# Designing a helical minibinder for the head-to-tail stopper

The surface this binder covers on the head-to-tail stopper is a patch of β-strands carrying two tryptophans, bordered by a hydrophobic N-terminal segment and a loop that mixes polar and aliphatic residues. The binder has 89 residues and meets this surface mainly through helices 2 and 4. Every complex here is a model, and every outcome is predicted from those models rather than measured.

Target sequence: MLPSFMAQPQTRKRYPLVSDHGSEVRDWAADPDEATFYGSVQPGTGTEDVVNRNGREIVKTVWAQPDSDVHDDDVVALPEGDFLVNGEPERWDTGVLDHMVIHLSRWEG

Starting binder sequence: SLEEELEKKVDDIEDAVDKQDVEKLRDAVEAFLEFEEDNDDINLDLIKKVYDLLQKMKKNAKDKSRRAQDSIGYFIFFFGELIKEIENQ

Each design makes one change to the incumbent, meaning the best binder so far, which at first is the starting sequence.

## The strand face and its neighboring loop

R67K shortens a basic residue on helix 4, where arginine forms a salt bridge with target E90 and lies against target W92. The design ranks lower. Lysine keeps the tryptophan contact but loses the salt bridge, suggesting that positive charge needs arginine's reach and geometry to be useful here.

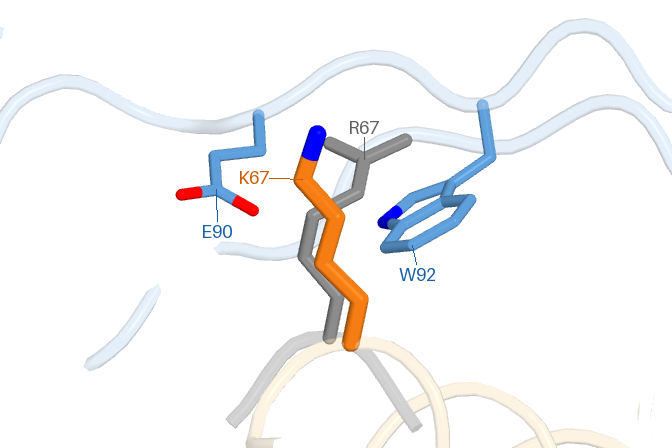
R67K beside target E90 and W92, with the old side chain in gray, the new one in orange and target residues in blue. Dashes in these pictures mark polar contacts in a single prediction; only those that persist from model to model count as bonds in the text.

F75W enlarges a helix 4 ring that rests on L97 in the target loop. This change is computed to be unfavorable. Despite its size, tryptophan only grazes L97, so the indole probably fits this space less well than a phenyl ring.

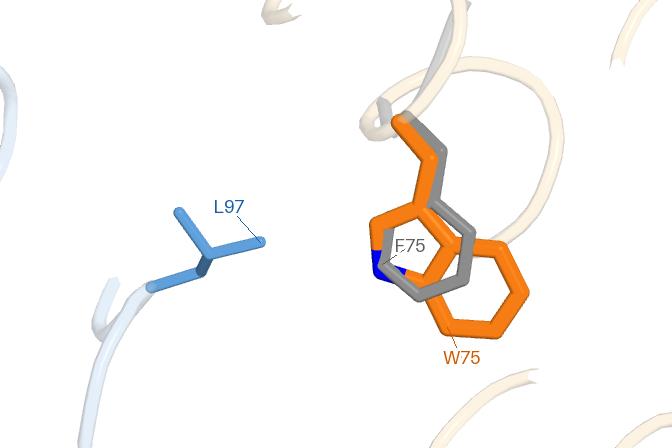
F75W and target L97.

E30D removes a methylene from a helix 2 glutamate that hydrogen-bonds to target T94 and sits against both T94 and L97. The design is predicted to bind far more weakly. Aspartate loses the hydrogen bond and merely brushes the loop from T94 to L97. Since the charge is unchanged, insufficient reach is the likely cause.

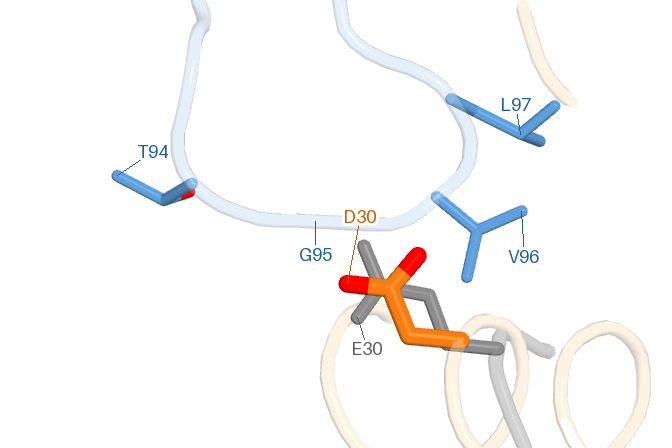
E30D alongside target T94, G95, V96 and L97.

G73S adds a side chain on helix 4, where glycine makes only glancing contact with target Q42, G46, T47 and W63. The calculation disfavors it. Serine meets W63, but binder D70 loses target V101 and binder F77 shifts from target Q42 to P43. Even a small addition may disturb how the helix seats.

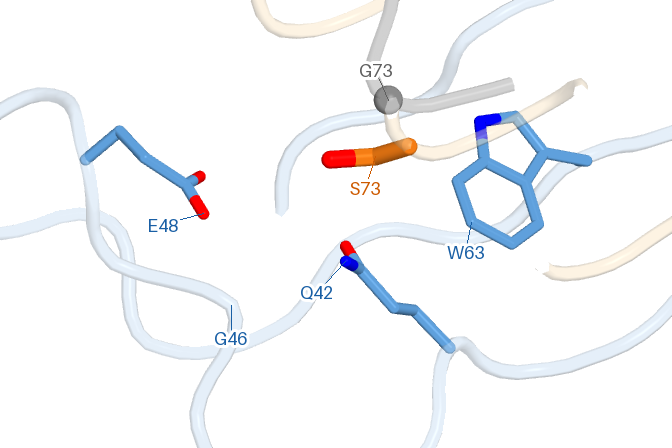
G73S with target Q42, G46, E48 and W63.

R67Y puts an aromatic ring in place of the arginine that pairs with target E90 and leans on W92. It is inferior by the score. Tyrosine, like lysine, retains W92 without the salt bridge, which strengthens the inference that the ion pair matters.

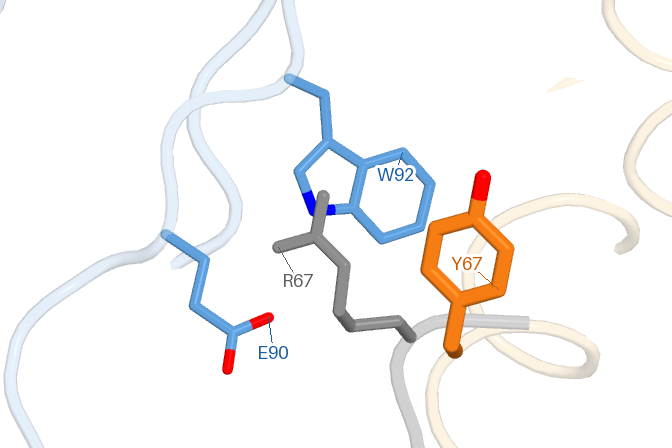
R67Y near target E90 and W92.

E30Q neutralizes the glutamate that contacts target T94 and L97 while preserving its length. The design ranks below the incumbent. Glutamine hydrogen-bonds to the T94 backbone but gives up the original packing. Taken with E30D, this suggests that the loop prefers both the full length and the carboxylate.

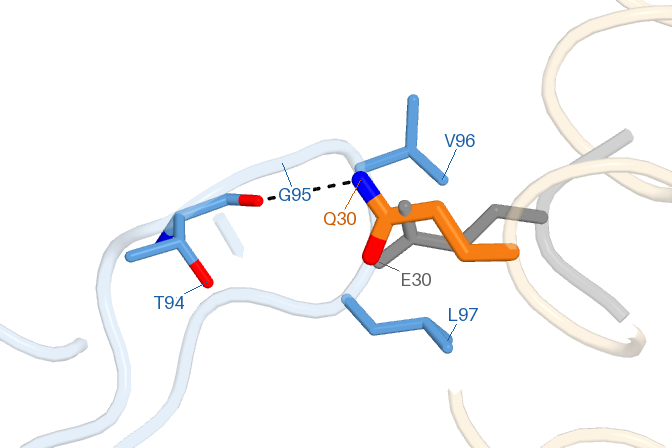
E30Q at the target loop of T94, G95, V96 and L97.

## The N-terminal segment and surrounding hydrophobic contacts

F77Y adds a hydroxyl to a helix 4 ring that touches target M6, S40, Q42 and W63. Weaker binding is predicted. Tyrosine exchanges Q42 for P43, and binder E81 loses target M6. The hydroxyl gains no hydrogen bond to the target, so it may be costly to accommodate.

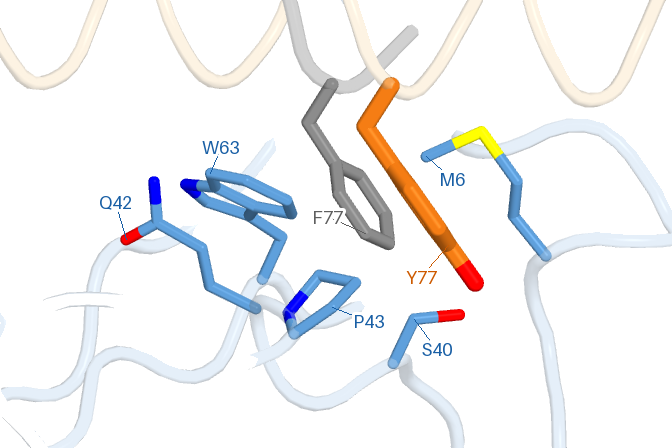
F77Y among target M6, S40, Q42, P43 and W63.

L82I moves the branch point of a helix 4 side chain that lies against target F5. The change is disfavored by the calculation. Isoleucine leaves F5 and only skims target M6, while binder E81 also loses F5. Leucine's shape seems to matter, since the two isomers are similarly hydrophobic.

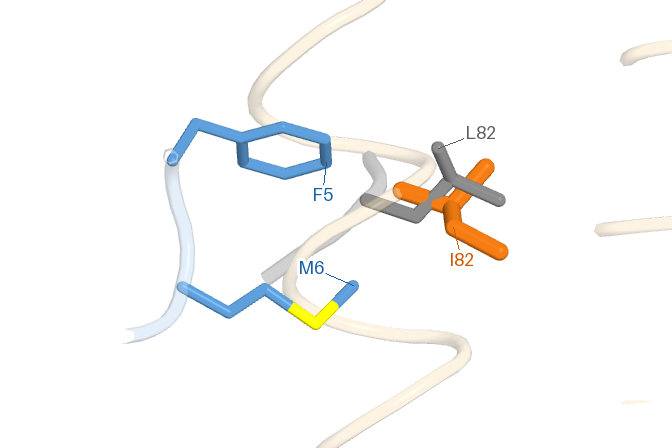
L82I next to target F5 and M6.

L33Y replaces a helix 2 leucine in contact with target V96 and L97. The design ranks about level with the incumbent and is not carried forward. Tyrosine keeps only L97, while binder E30 picks up target G95 and binder Y74 loses target M6. Gains and losses may roughly cancel.

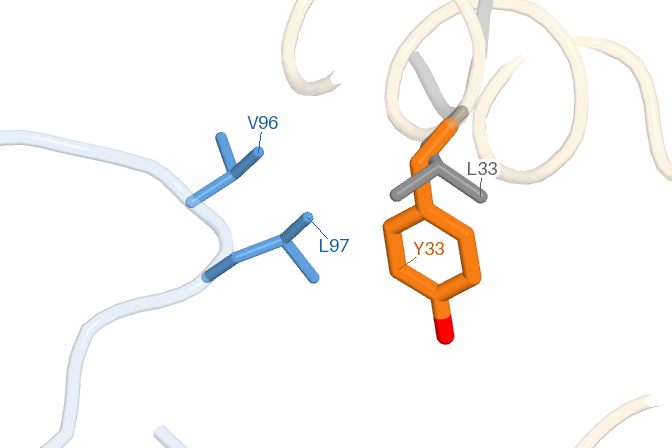
L33Y facing target V96 and L97.

E85I swaps a glutamate near the end of helix 4, which touches target F5, for a hydrophobic residue. It is computed to be unfavorable. Isoleucine still meets F5, and binder E37 gains target M1 and L2, but binder Y74 and F77 both lose target M6. That rearrangement may cost more than the added hydrophobicity returns.

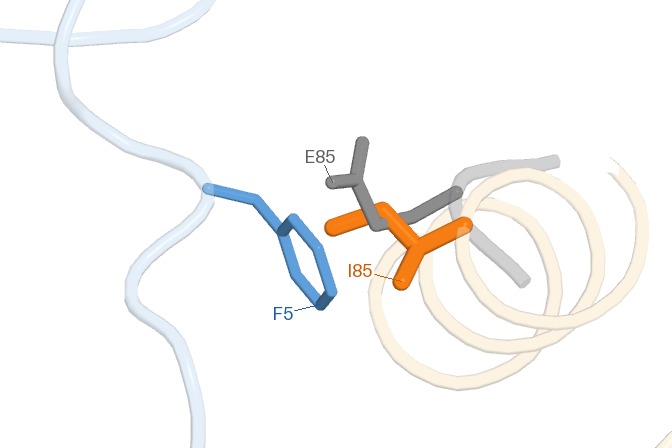
E85I and target F5.

V29A trims a helix 2 valine that has only marginal contact with target L97. The design is inferior by the score. Alanine makes no consistent contact with the target. So small a loss explains little, though valine may also support the binder's own packing.

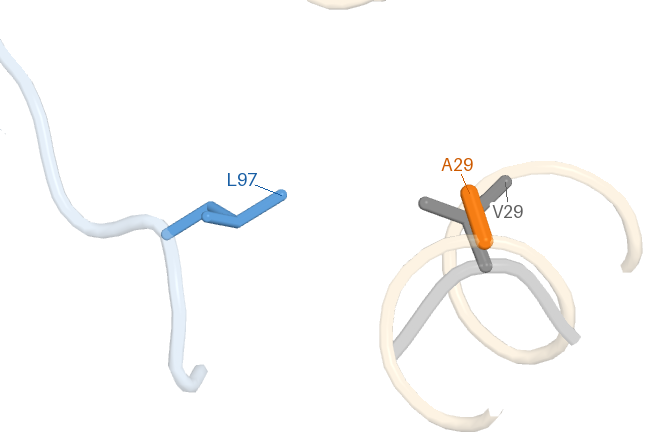
V29A near target L97.

G73N introduces an amide at the glycine lying loosely over target Q42, G46, T47 and W63. It ranks lower. Asparagine contacts W63, as serine does, but binder E30, E34 and F77 lose target L97, V96 and Q42, respectively. Both replacements are consistent with glycine leaving room for the surrounding contacts to form.

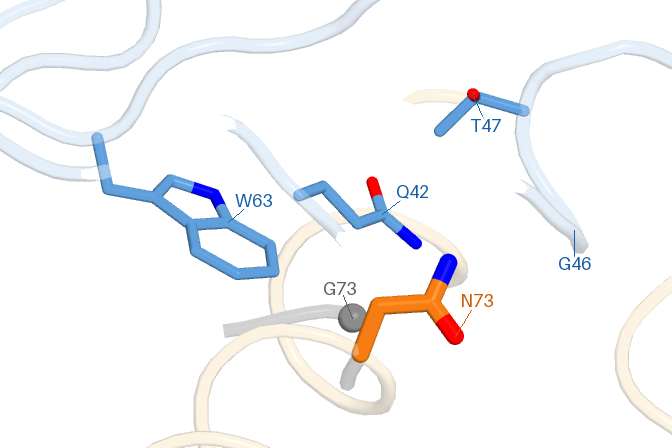
G73N with target Q42, G46, T47 and W63.

F77L substitutes an aliphatic side chain for the ring that spans target M6, S40, Q42 and W63. Predicted binding is much weaker. Leucine loses S40 and keeps the other partners, which hardly accounts for so large a drop. Together with F77Y, the result suggests a site shaped for a flat ring with no polar tip.

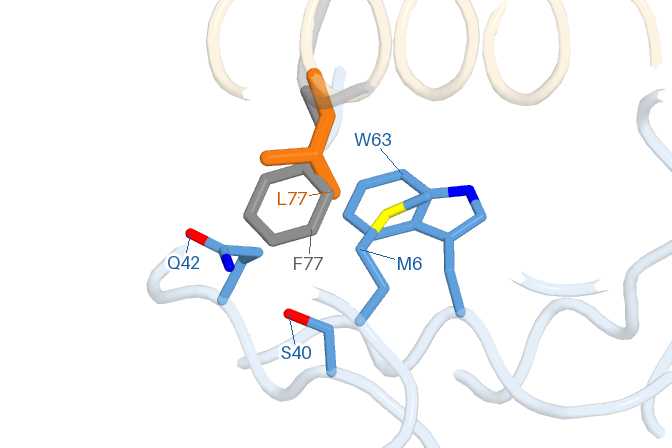
F77L among target M6, S40, Q42 and W63.

E34N shortens and neutralizes a helix 2 residue resting on target V96. The calculation disfavors this design. Asparagine maintains that contact, so there is no clear local explanation, although farther away binder D70 loses target V101 and binder F77 trades target Q42 for P43.

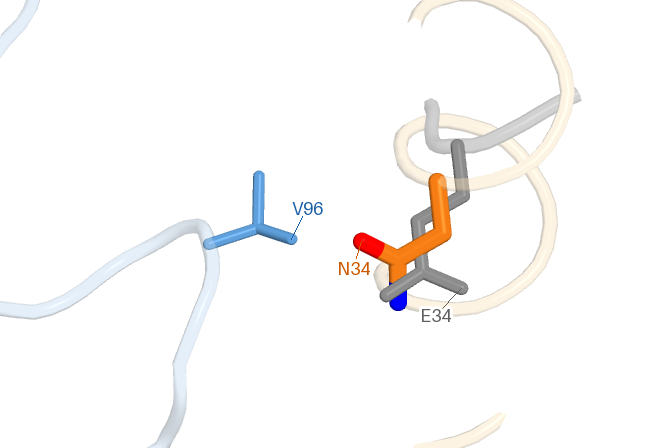
E34N beside target V96.

Y74F removes the hydroxyl from a helix 4 ring surrounded by target M6, W63, L97 and H99. The design is predicted to bind more tightly and becomes the incumbent. Phenylalanine keeps W63, L97 and H99 and touches L2 in place of M6, while binder E30 and F75 lose target L97. The L2 contact also appears in several lower-ranked designs, so the likelier benefit is no longer burying a hydroxyl in largely nonpolar surroundings.

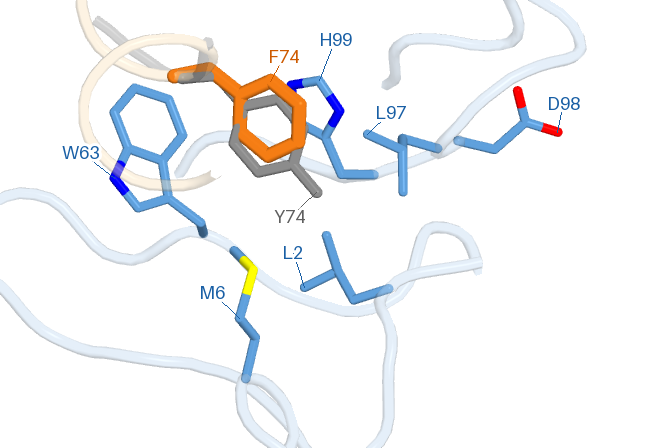
Y74F with target L2, M6, W63, L97, D98 and H99.

## The polar rim and target W92

E30D, now on the Y74F background, shortens a glutamate that hydrogen-bonds to target T94 and lies against T94 and V96. It ranks below the new incumbent. Aspartate again lacks the hydrogen bond and scarcely reaches either residue, supporting the same argument about length.

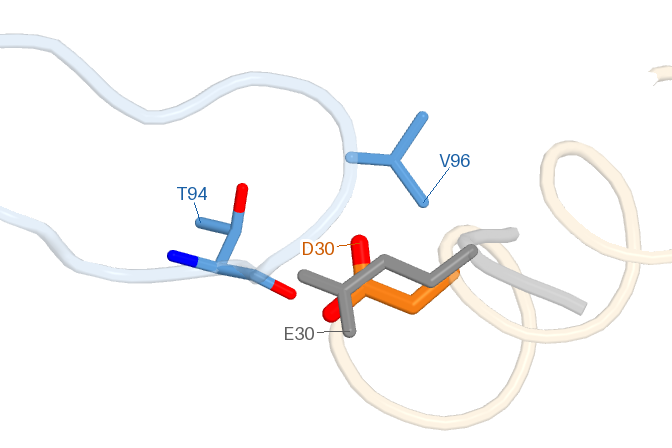
E30D beside target T94 and V96.

Q69L makes a helix 4 position nonpolar where, in the incumbent, glutamine hydrogen-bonds to target T47 and D49. The change is computed to be unfavorable. Leucine cannot form those bonds and finds no stable contact in exchange, so this edge appears to need a polar partner.

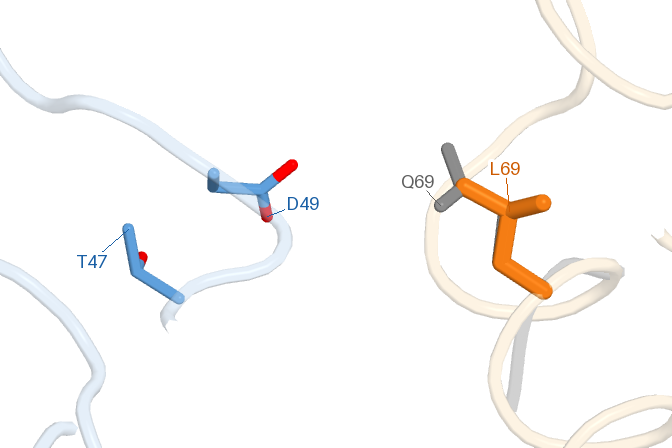
Q69L near target T47 and D49.

D70N neutralizes a helix 4 aspartate that hydrogen-bonds to target H103 and sits close to the like charge of target E90. The design is predicted to bind more weakly. Asparagine bonds to E90 instead of H103, binder R67 loses its salt bridge, and binder Q69 loses its bond to target T47. Relieving an apparent repulsion seems to disrupt a more valuable polar network.

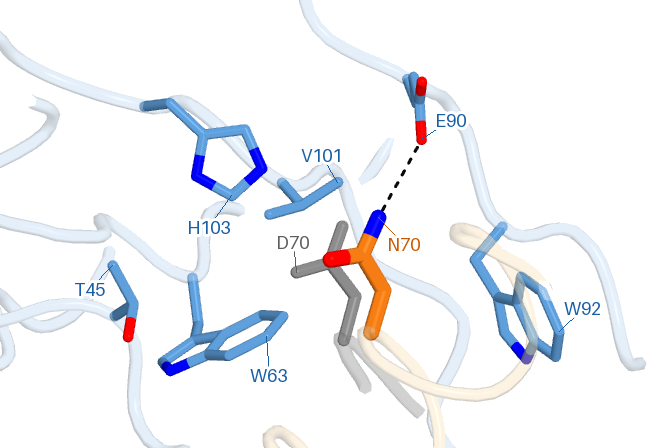
D70N with target T45, W63, E90, W92, V101 and H103.

S71L places a larger, nonpolar side chain on helix 4, where serine touches target W92. It is superior by the score and joins Y74F in the incumbent. Leucine also rests on W92, probably covering the indole better. Binder E30 now touches target G95 and hydrogen-bonds to the backbone of V96 and L97, while binder E34 and K62 lose target V96 and E48, respectively. Some of the benefit may therefore come from better seating of the loop against E30.

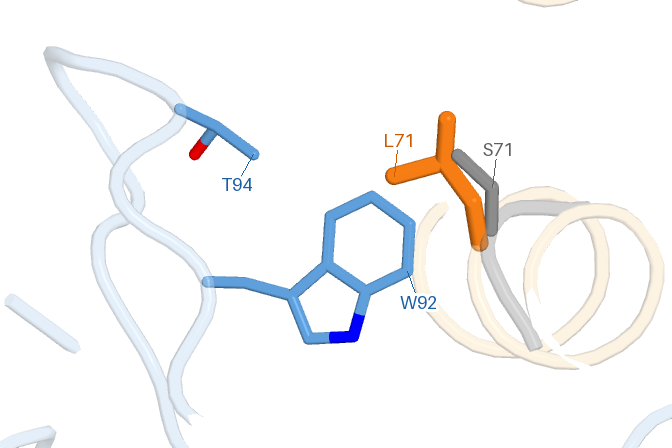
S71L beside target W92 and T94.

## The whole interface

The best design overall is S71L/Y74F. It ranks far higher than the starting binder, and its interface is predicted with confidence.

Final binder sequence: SLEEELEKKVDDIEDAVDKQDVEKLRDAVEAFLEFEEDNDDINLDLIKKVYDLLQKMKKNAKDKSRRAQDLIGFFIFFFGELIKEIENQ

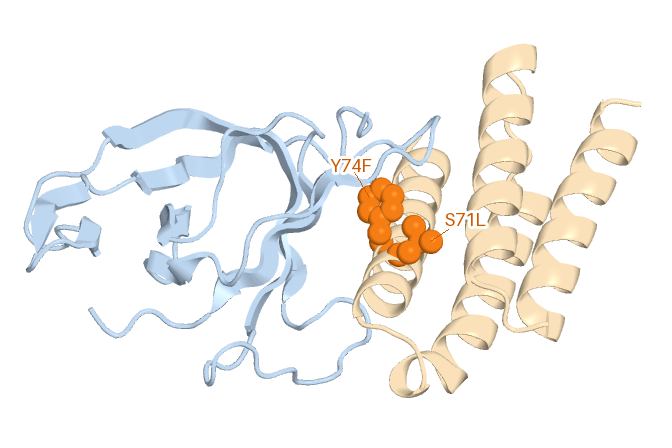
The complete final complex, with the target in pale blue, the binder in pale orange and the S71L/Y74F side chains as orange spheres.

The predictions favor a nonpolar center on binder helix 4. Phenylalanines at 74 and 77 cover target M6 and W63, binder F75 meets target L97, and leucines at 71 and 82 rest on target W92 and F5, respectively. Binder F78, which is never varied, links the target's N-terminal segment to L97. Shape appears to count as much as hydrophobicity, so avoid hydroxyls on the rings at 74 and 77, tryptophan at 75, isoleucine at 82 and especially leucine at 77. Glycine is preferred to serine or asparagine at 73.

Around that center, the calculations favor polar side chains of particular length and charge. Binder E30 holds the target loop from T94 to L97, binder R67 pairs with target E90, and binder D70 bonds to target H103. Avoid shortening or neutralizing E30, replacing R67 with lysine or tyrosine, or neutralizing D70 just because it sits near another acid. Binder position 33 tolerates tyrosine, but at the rim Q69 and E85 are preferred to the hydrophobic replacements tried.